# Nanobody swaps against an Actinomycetes peptidyl-prolyl cis-trans isomerase

The nanobody covers a patch of aromatic and aliphatic side chains on a peptidyl-prolyl cis-trans isomerase from Actinomycetes. Around this patch lie a short helix, loops bearing charged residues, and a proline-rich stretch.

Target sequence: MSRRTASRALIAVALSVSLAACGSDDGADSPDSSPSAAATEVTTDLSEKPEVPASDDPAPDELVIDDVVVGDGAEAVTGSTADVKYVGAFYESGEEFDSSWSGGADETIPVPLGAGRVIPGFEQGIEGMKVGGRRMITIPSDLGYGPEGSPPVIPGDATLVFVMDLVEVTP

Starting nanobody (VHH, 114 residues): QVQLVETGGGLVQPGGSLRLSCTASGFNFGILKMTWYRQAPGKQRELVAVINYNGDTANYTDSVRGRFTISRDNTKNMVYLQMNSLKPEDTAVYYCNVLLLSSWGQGTQVTVSS

The predicted pose of the binder on its target:
């Protein structure tokens, strides 16, 4: 390229203004690769049950995925079964409503990916994880329990946070 | 595979009692809260009772509190709903589940009428 071309184009312009440039890049697409401030508060010690921090920030309206620990093992993909540990909590308060850790640190649940057996945001948040990883997943209500919720445990329009460990993937 | 099988429904007169059973299989349900939901004709499914993983804490929607008792036996992977003082308003298909699952068993029909 070059690039420049060109055109810039359009030129000439000089640019630029651009020039520059080159400009701002990709990560352009939605997932910010930097973990959120809340995710940095979650322990990276996988032997410990994570706690979900409370947040005063506006709840997101799309699925947000923050890697707390990036795994180096097999990748969870549609069609596989992911064995996970999880804590589920409410976004604003950090109050836990559900957890696999109740039975002890060694217990997992199997999630067949792409099967629609769990709430959509949970399944979507696992996709792409690698064994040995921990993710903090913030699920807007339309990927969770929707405007009706599941009262009295889950209120309507609830934004949820799950911290999930991927322990094994079975093709 | 994950399976939830509800039994114990039937036809009963107002003021009567029924005990529902739920057999869960496919993974270790004893590590999770277990729930009973019901769906009356023309209505949305609603949660009626929830029990903690070890059975020591339960909660209920107001319309059944004091009349229904949820319990569990983790050695048998079973959850129960004891329903006393039944009213016509309790007529519904009853389902057991866990909060995270979005798939359902067949349910068991409870009909309360004279």
């Amino acid at each position: 390229m070059s690039r420049r071309t060109a055109s810039r184009a359009l030129i000439a312009v000089a640019l630029s203004v651009s020039l520059a440039a080159c400009g701002s890049d990709d990560g352009a697409d939605s997932p910010d690769s930097s973990p959120s401030a809340a995710a940095t508060e979650v322990t990276t010690d996988l032997s410990e049950k994570p706690e979900v921090p409370a947040s005063d920030d506006p709840a997101p309206d799309e699925l947000v995925i923050d890697d707390v620990v990036v795994g180096d093992g097999a990748e969870a993909v549609t069609g596989s079964t992911a064995d996970v540990k999880y804590v589920g909590a409410f976004y604003e308060s950090g109050e836990e409503f559900d957890s696999s850790w109740s039975g002890g640190a060694d217990e997992t649940i199997p999630v067949p990916l792409g099967a629609g057996r769990v709430i959509p945001g949970f399944e979507q948040g696992i996709e792409g994880m690698k064994v040995g990883g921990r993710r903090m997943i913030t699920i807007p209500s339309d990927l969770g329990y929707g405007p009706e919720g599941s009262p009295p445990v889950i209120p309507g329009d609830a934004t949820l946070v799950f911290v999930m460990d991927l322990v094994e993937v079975t093709p | 595979q994950v399976q939830l099988v509800e039994t114990g429904g039937g036809l009963v007169q107002p003021g009567g009692s029924l005990r529902l059973s739920c057999t869960a299989s496919g993974f270790n349900f004893g590590i999770l809260k277990m729930t009973w939901y019901r769906q009356a004709p023309g209505k949305q499914r609603e949660l009626v009772a929830v029990i903690n993983y070890n059975g020591d804490t339960a909660n209920y929607t107001d319309s059944v509190r004091g009349r229904f008792t949820i319990s569990r036996d983790n050695t048998k992977n079973m959850v129960y709903l004891q329903m006393n003082s039944l009213k016509p308003e309790d007529t519904a298909v009853y389902y057991c589940n866990v909060l995270l699952l979005s798939s359902w068993g067949q349910g068991t029909q409870v009909t309360v009428s004279s």

Numbering is sequential along each chain and follows no antibody scheme. At the start, CDR3 lies over target Y86, V118, I119 and F122, CDR1 and CDR2 reach toward target S102 and its neighbours, and the framework meets target S150 and P152. Every structure and binding outcome here comes from prediction, with nothing measured. Each step modifies the current lead, the best design so far, and is compared with it.

## Step 1: L to F at position 100

This CDR3 swap scores below the starting design, which remains the lead. Binder L100 nestles among target Y86, V118, I119, F122 and F162, with a backbone hydrogen bond to I119. Phenylalanine keeps Y86 and V118 and reaches I109, but loses the rest, suggesting that the rigid ring cannot settle as deeply.

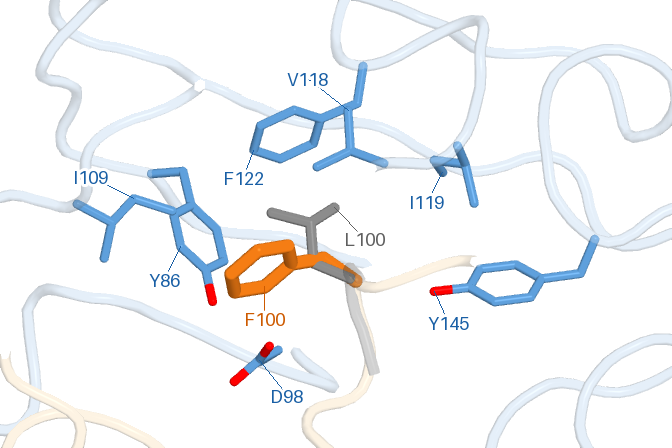
L to F at position 100, with the old side chain gray, the new one orange, and target residues including Y86, I119 and F122 blue. Dashes in these pictures mark polar contacts in a single prediction; a bond that most other predictions lack is treated as absent in the text.

## Step 2: S to M at position 102

Predicted affinity rises with this CDR3 swap, and it is carried forward. The binder's serine hydrogen bonds to the backbone of target G116, R117 and V118. Methionine gives up those side-chain bonds, keeps the main-chain bond to R117, and lies against R117, V118, I119 and Y145. Covering more nonpolar surface probably outweighs the lost bonds.

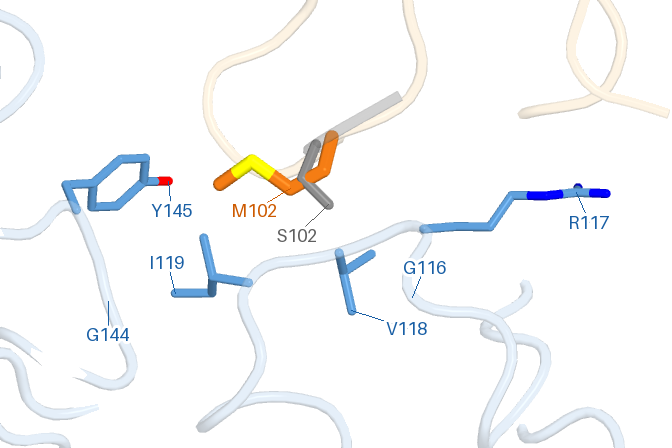
S to M at position 102, beside target R117, V118, I119 and Y145.

## Step 3: K to P at position 33

The proline variant ranks far lower than the current lead and is dropped. In CDR1, binder K33 donates a hydrogen bond to the backbone of target F97. Proline has no donor and only grazes target D98. Its ring may also distort the loop, where binder N28 loses a bond to target T108.

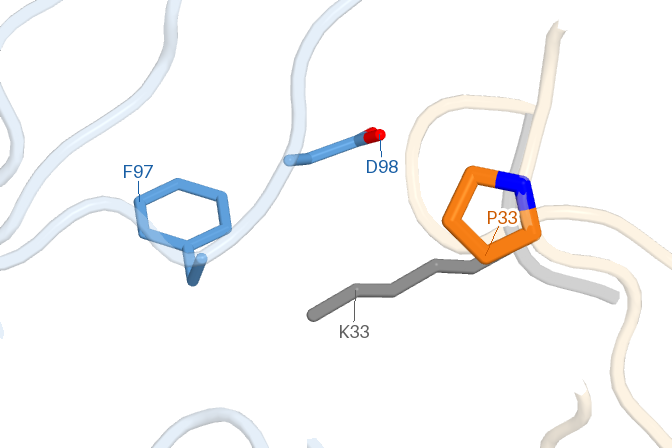
K to P at position 33, near target F97 and D98.

## Step 4: N to T at position 28

This CDR1 swap is predicted to weaken binding, so asparagine stays. Binder N28 hydrogen bonds to both target E107 and the backbone of T108. Threonine bonds to and rests against E107 but misses T108, perhaps because its shorter side chain cannot bridge the two.

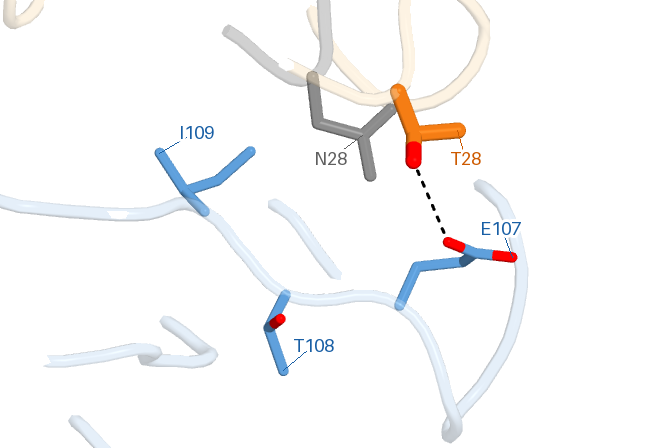
N to T at position 28, with target E107, T108 and I109.

## Step 5: L to M at position 99

Predicted affinity falls sharply, and the lead keeps its leucine. Binder L99, in CDR3, sits between target D98 and V153. Methionine retains V153 and a backbone hydrogen bond to target Y145 but loses D98, while CDR1 loses contacts with target T108 and I109. The branched side chain may seat the binder better.

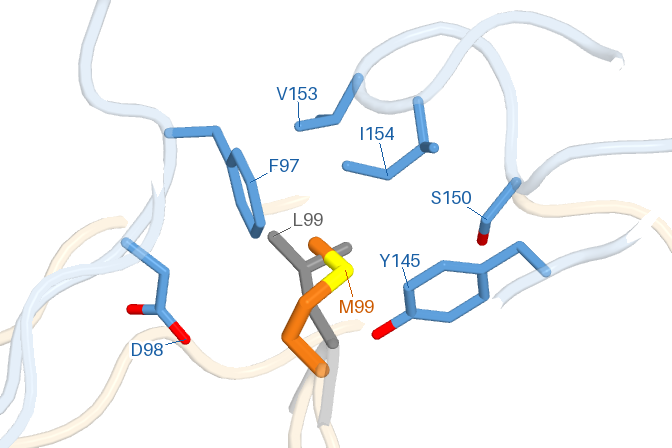
L to M at position 99, among target D98, Y145 and V153.

## Step 6: Y to K at position 53

Lysine at this CDR2 position scores far below the current lead and is discarded. In the lead, binder Y53 rests on target S102 and G103 and hydrogen bonds to the backbone of that serine. The variant yields no reliable model of the complex, so its contacts cannot explain the drop.

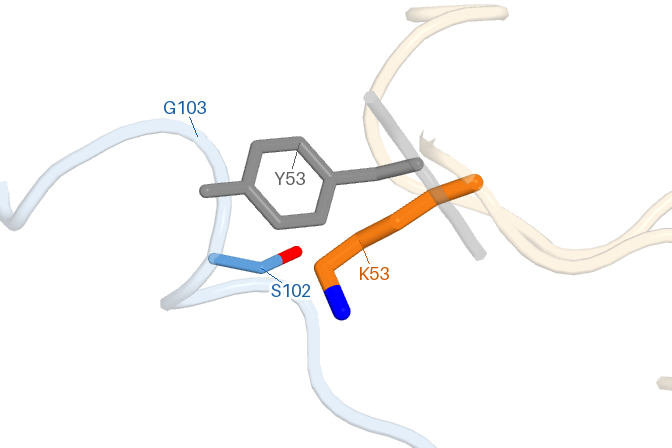
Y to K at position 53, by target S102 and G103.

## Step 7: Y to L at position 53 and L to I at position 100

Together these swaps rank far lower, and neither is kept. They replace the binder's ring against target S102 and G103 and reshape the side chain facing target Y86, V118 and F122. The variant cannot be placed on the target with confidence, and the loss cannot be assigned to either swap alone.

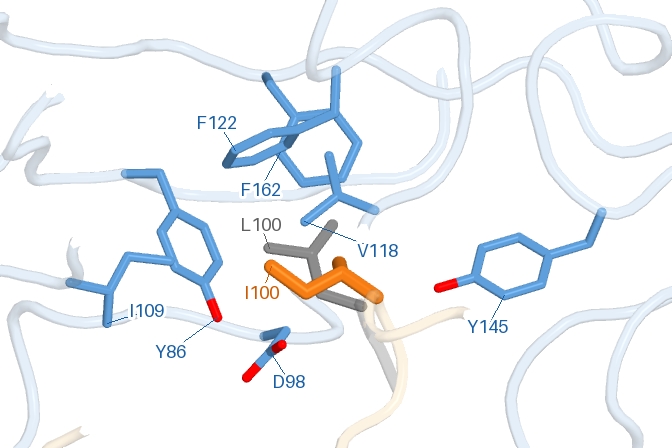
L to I at position 100, with target Y86, V118, F122 and F162.

## Step 8: S to T at position 103

Threonine scores about level with the current lead, which stays as it is. Both side chains at this CDR3 position only brush target R117, so the added methyl group seems to have little to act on.

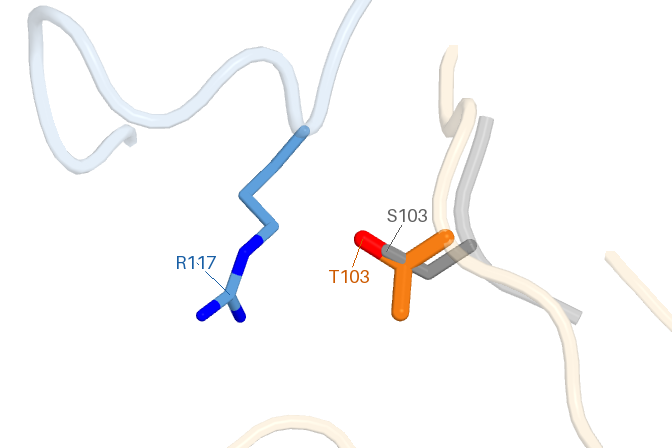
S to T at position 103, next to target R117.

## Step 9: K to H at position 33

Histidine is predicted to weaken binding greatly, and binder K33 is retained. The ring makes only glancing contact with target F97 and D98, and the hydrogen bond to the F97 backbone disappears. Proline loses the same bond, which suggests that lysine's long reach to this backbone matters.

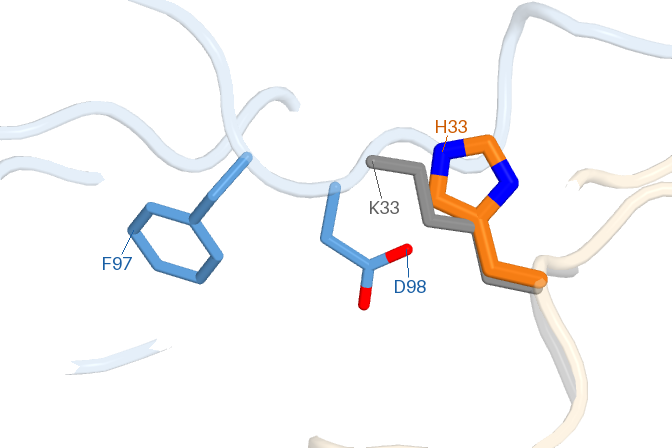
K to H at position 33, near target F97 and D98.

## Step 10: L to F at position 32

This CDR1 variant ranks higher and becomes the current lead. Binder L32 touches only target Y86, whereas phenylalanine spans Y86, S100 and I109, plausibly filling space that leucine leaves open. Nearby contacts shift too: binder V2 replaces F27 against target P110, and the backbone of binder I31 gains a hydrogen bond to target S102.

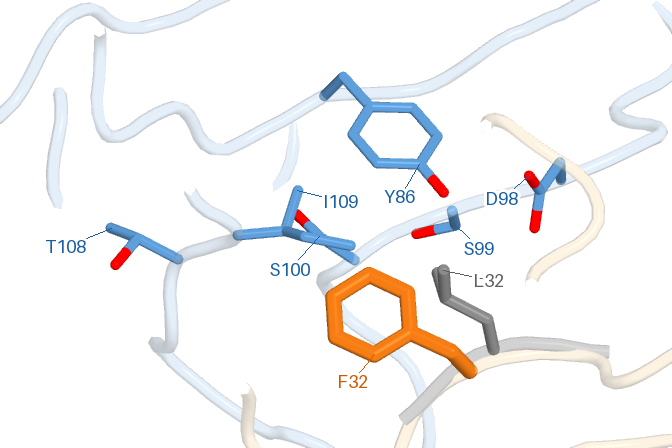
L to F at position 32, with target Y86, S100 and I109.

## Step 11: L to M at position 100

Methionine scores below the current lead, so leucine remains. It preserves the contacts with target Y86, V118 and F122 but loses F162. Phenylalanine at this position also misses target F162, hinting that the pocket selects for leucine's shape as well as for nonpolar character.

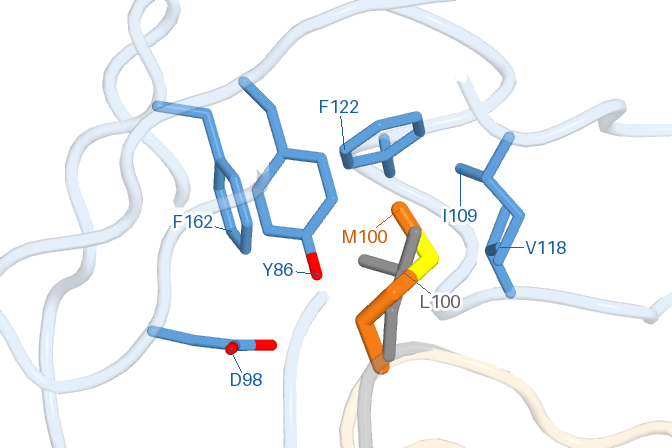
L to M at position 100, among target Y86, V118, F122 and F162.

## Step 12: V to D at position 98

With aspartate in this CDR3 position, predicted affinity falls steeply, and the swap is set aside. Binder V98 leans on target I109 in the lead. Burying a charge there would probably be costly, but the variant has no trustworthy bound model to confirm that explanation.

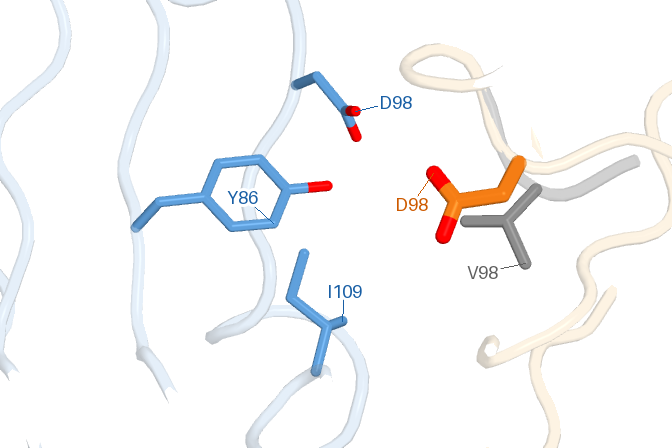
V to D at position 98, near target Y86, D98 and I109.

## Step 13: I to L at position 31

This CDR1 swap ranks far lower and is not adopted. Both isomers contact target A105 and E107, but leucine loses the hydrogen bond from the binder's backbone to target S102. Moving the branch may shift the loop, though the contacts hardly account for so large a drop.

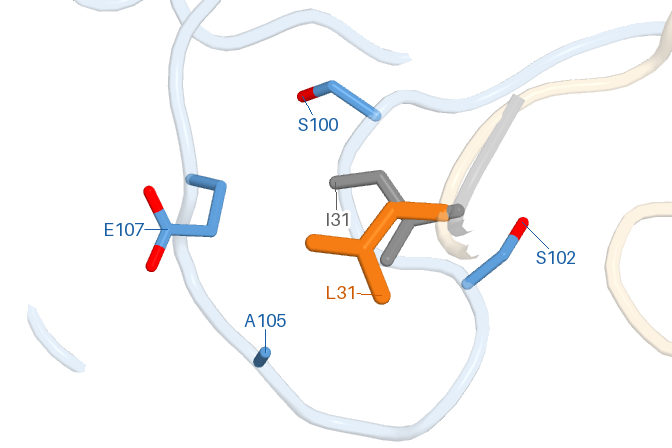
I to L at position 31, beside target S102, A105 and E107.

## Step 14: L to Q at position 101

Glutamine scores far below the current lead, which is unchanged. Binder L101, in CDR3, lies against target I109, while glutamine leaves it and only skims target R117 and V118. Binder V98 also loses I109. A polar amide appears to suit this nonpolar spot poorly, despite hydrogen bonds gained elsewhere.

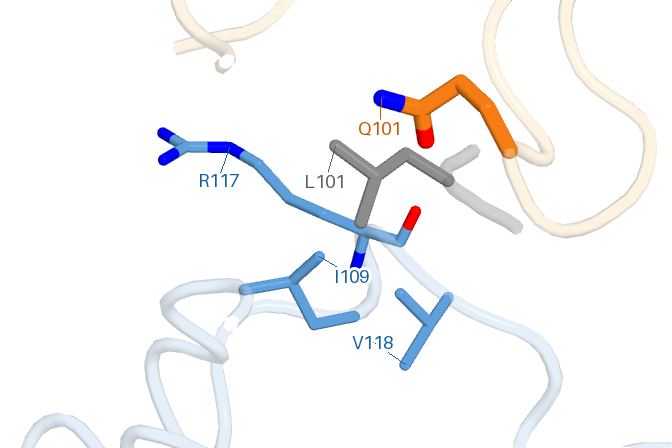
L to Q at position 101, with target I109, R117 and V118.

## Step 15: I to A at position 31 and L to Y at position 101

The pair is predicted to strengthen binding, and both swaps enter the lead. Binder Y101 keeps target I109, adds V118 and hydrogen bonds to the backbone of P110. Binder A31 still touches target E107 but gives up A105 and the bond to target S102, so that bond is apparently not essential. Tyrosine's ring and hydroxyl offer a plausible reason for the gain, but neither swap is tested alone.

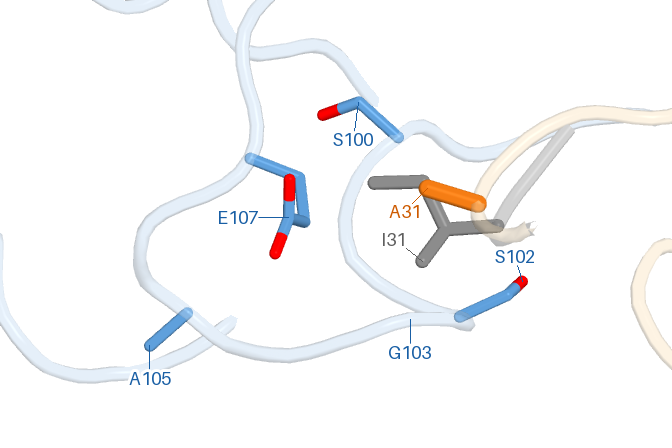
I to A at position 31, by target S102, A105 and E107.

## The final design and what the target favors

The design from step 15 is the best overall and ranks far higher than the start, with a confidently predicted interface. It carries I to A at position 31, L to F at position 32, L to Y at position 101 and S to M at position 102.

Final sequence: QVQLVETGGGLVQPGGSLRLSCTASGFNFGAFKMTWYRQAPGKQRELVAVINYNGDTANYTDSVRGRFTISRDNTKNMVYLQMNSLKPEDTAVYYCNVLLYMSWGQGTQVTVSS

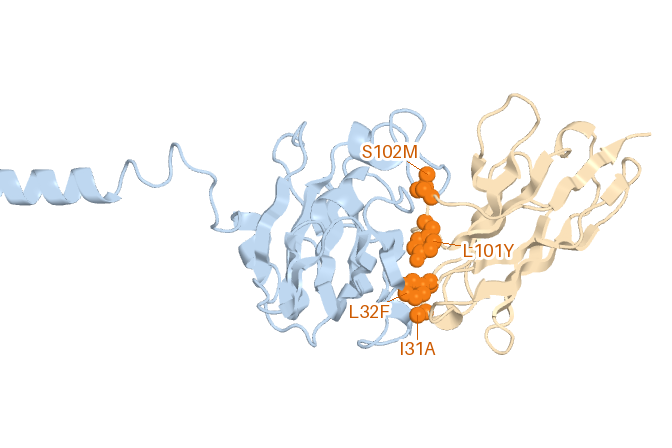
The whole final complex, with the target pale blue, the binder pale orange, and side chains that differ from the start as orange spheres.

The predictions favor a nonpolar CDR3 with closely fitted shapes. Binder L99 suits the space between target D98 and V153, binder L100 the pocket at target Y86, V118 and F122, and binder V98 is preferred over aspartate. Larger side chains are favored around this core, with binder F32 over target Y86 and I109 and binder M102 along target V118, I119 and Y145. Binder Y101 and A31 are supported only as a pair.

At the rim, the models prefer a long hydrogen-bond donor at binder position 33 for the target F97 backbone, asparagine at 28 beside target E107, and tyrosine at 53 against target S102. Binder position 103 accepts serine or threonine. The predictions argue against aspartate at 98, lysine at 53, glutamine at 101, and proline or histidine at 33. They also warn against treating nonpolar residues as interchangeable, since leucine at 31, methionine at 99, and methionine or phenylalanine at 100 all rank lower.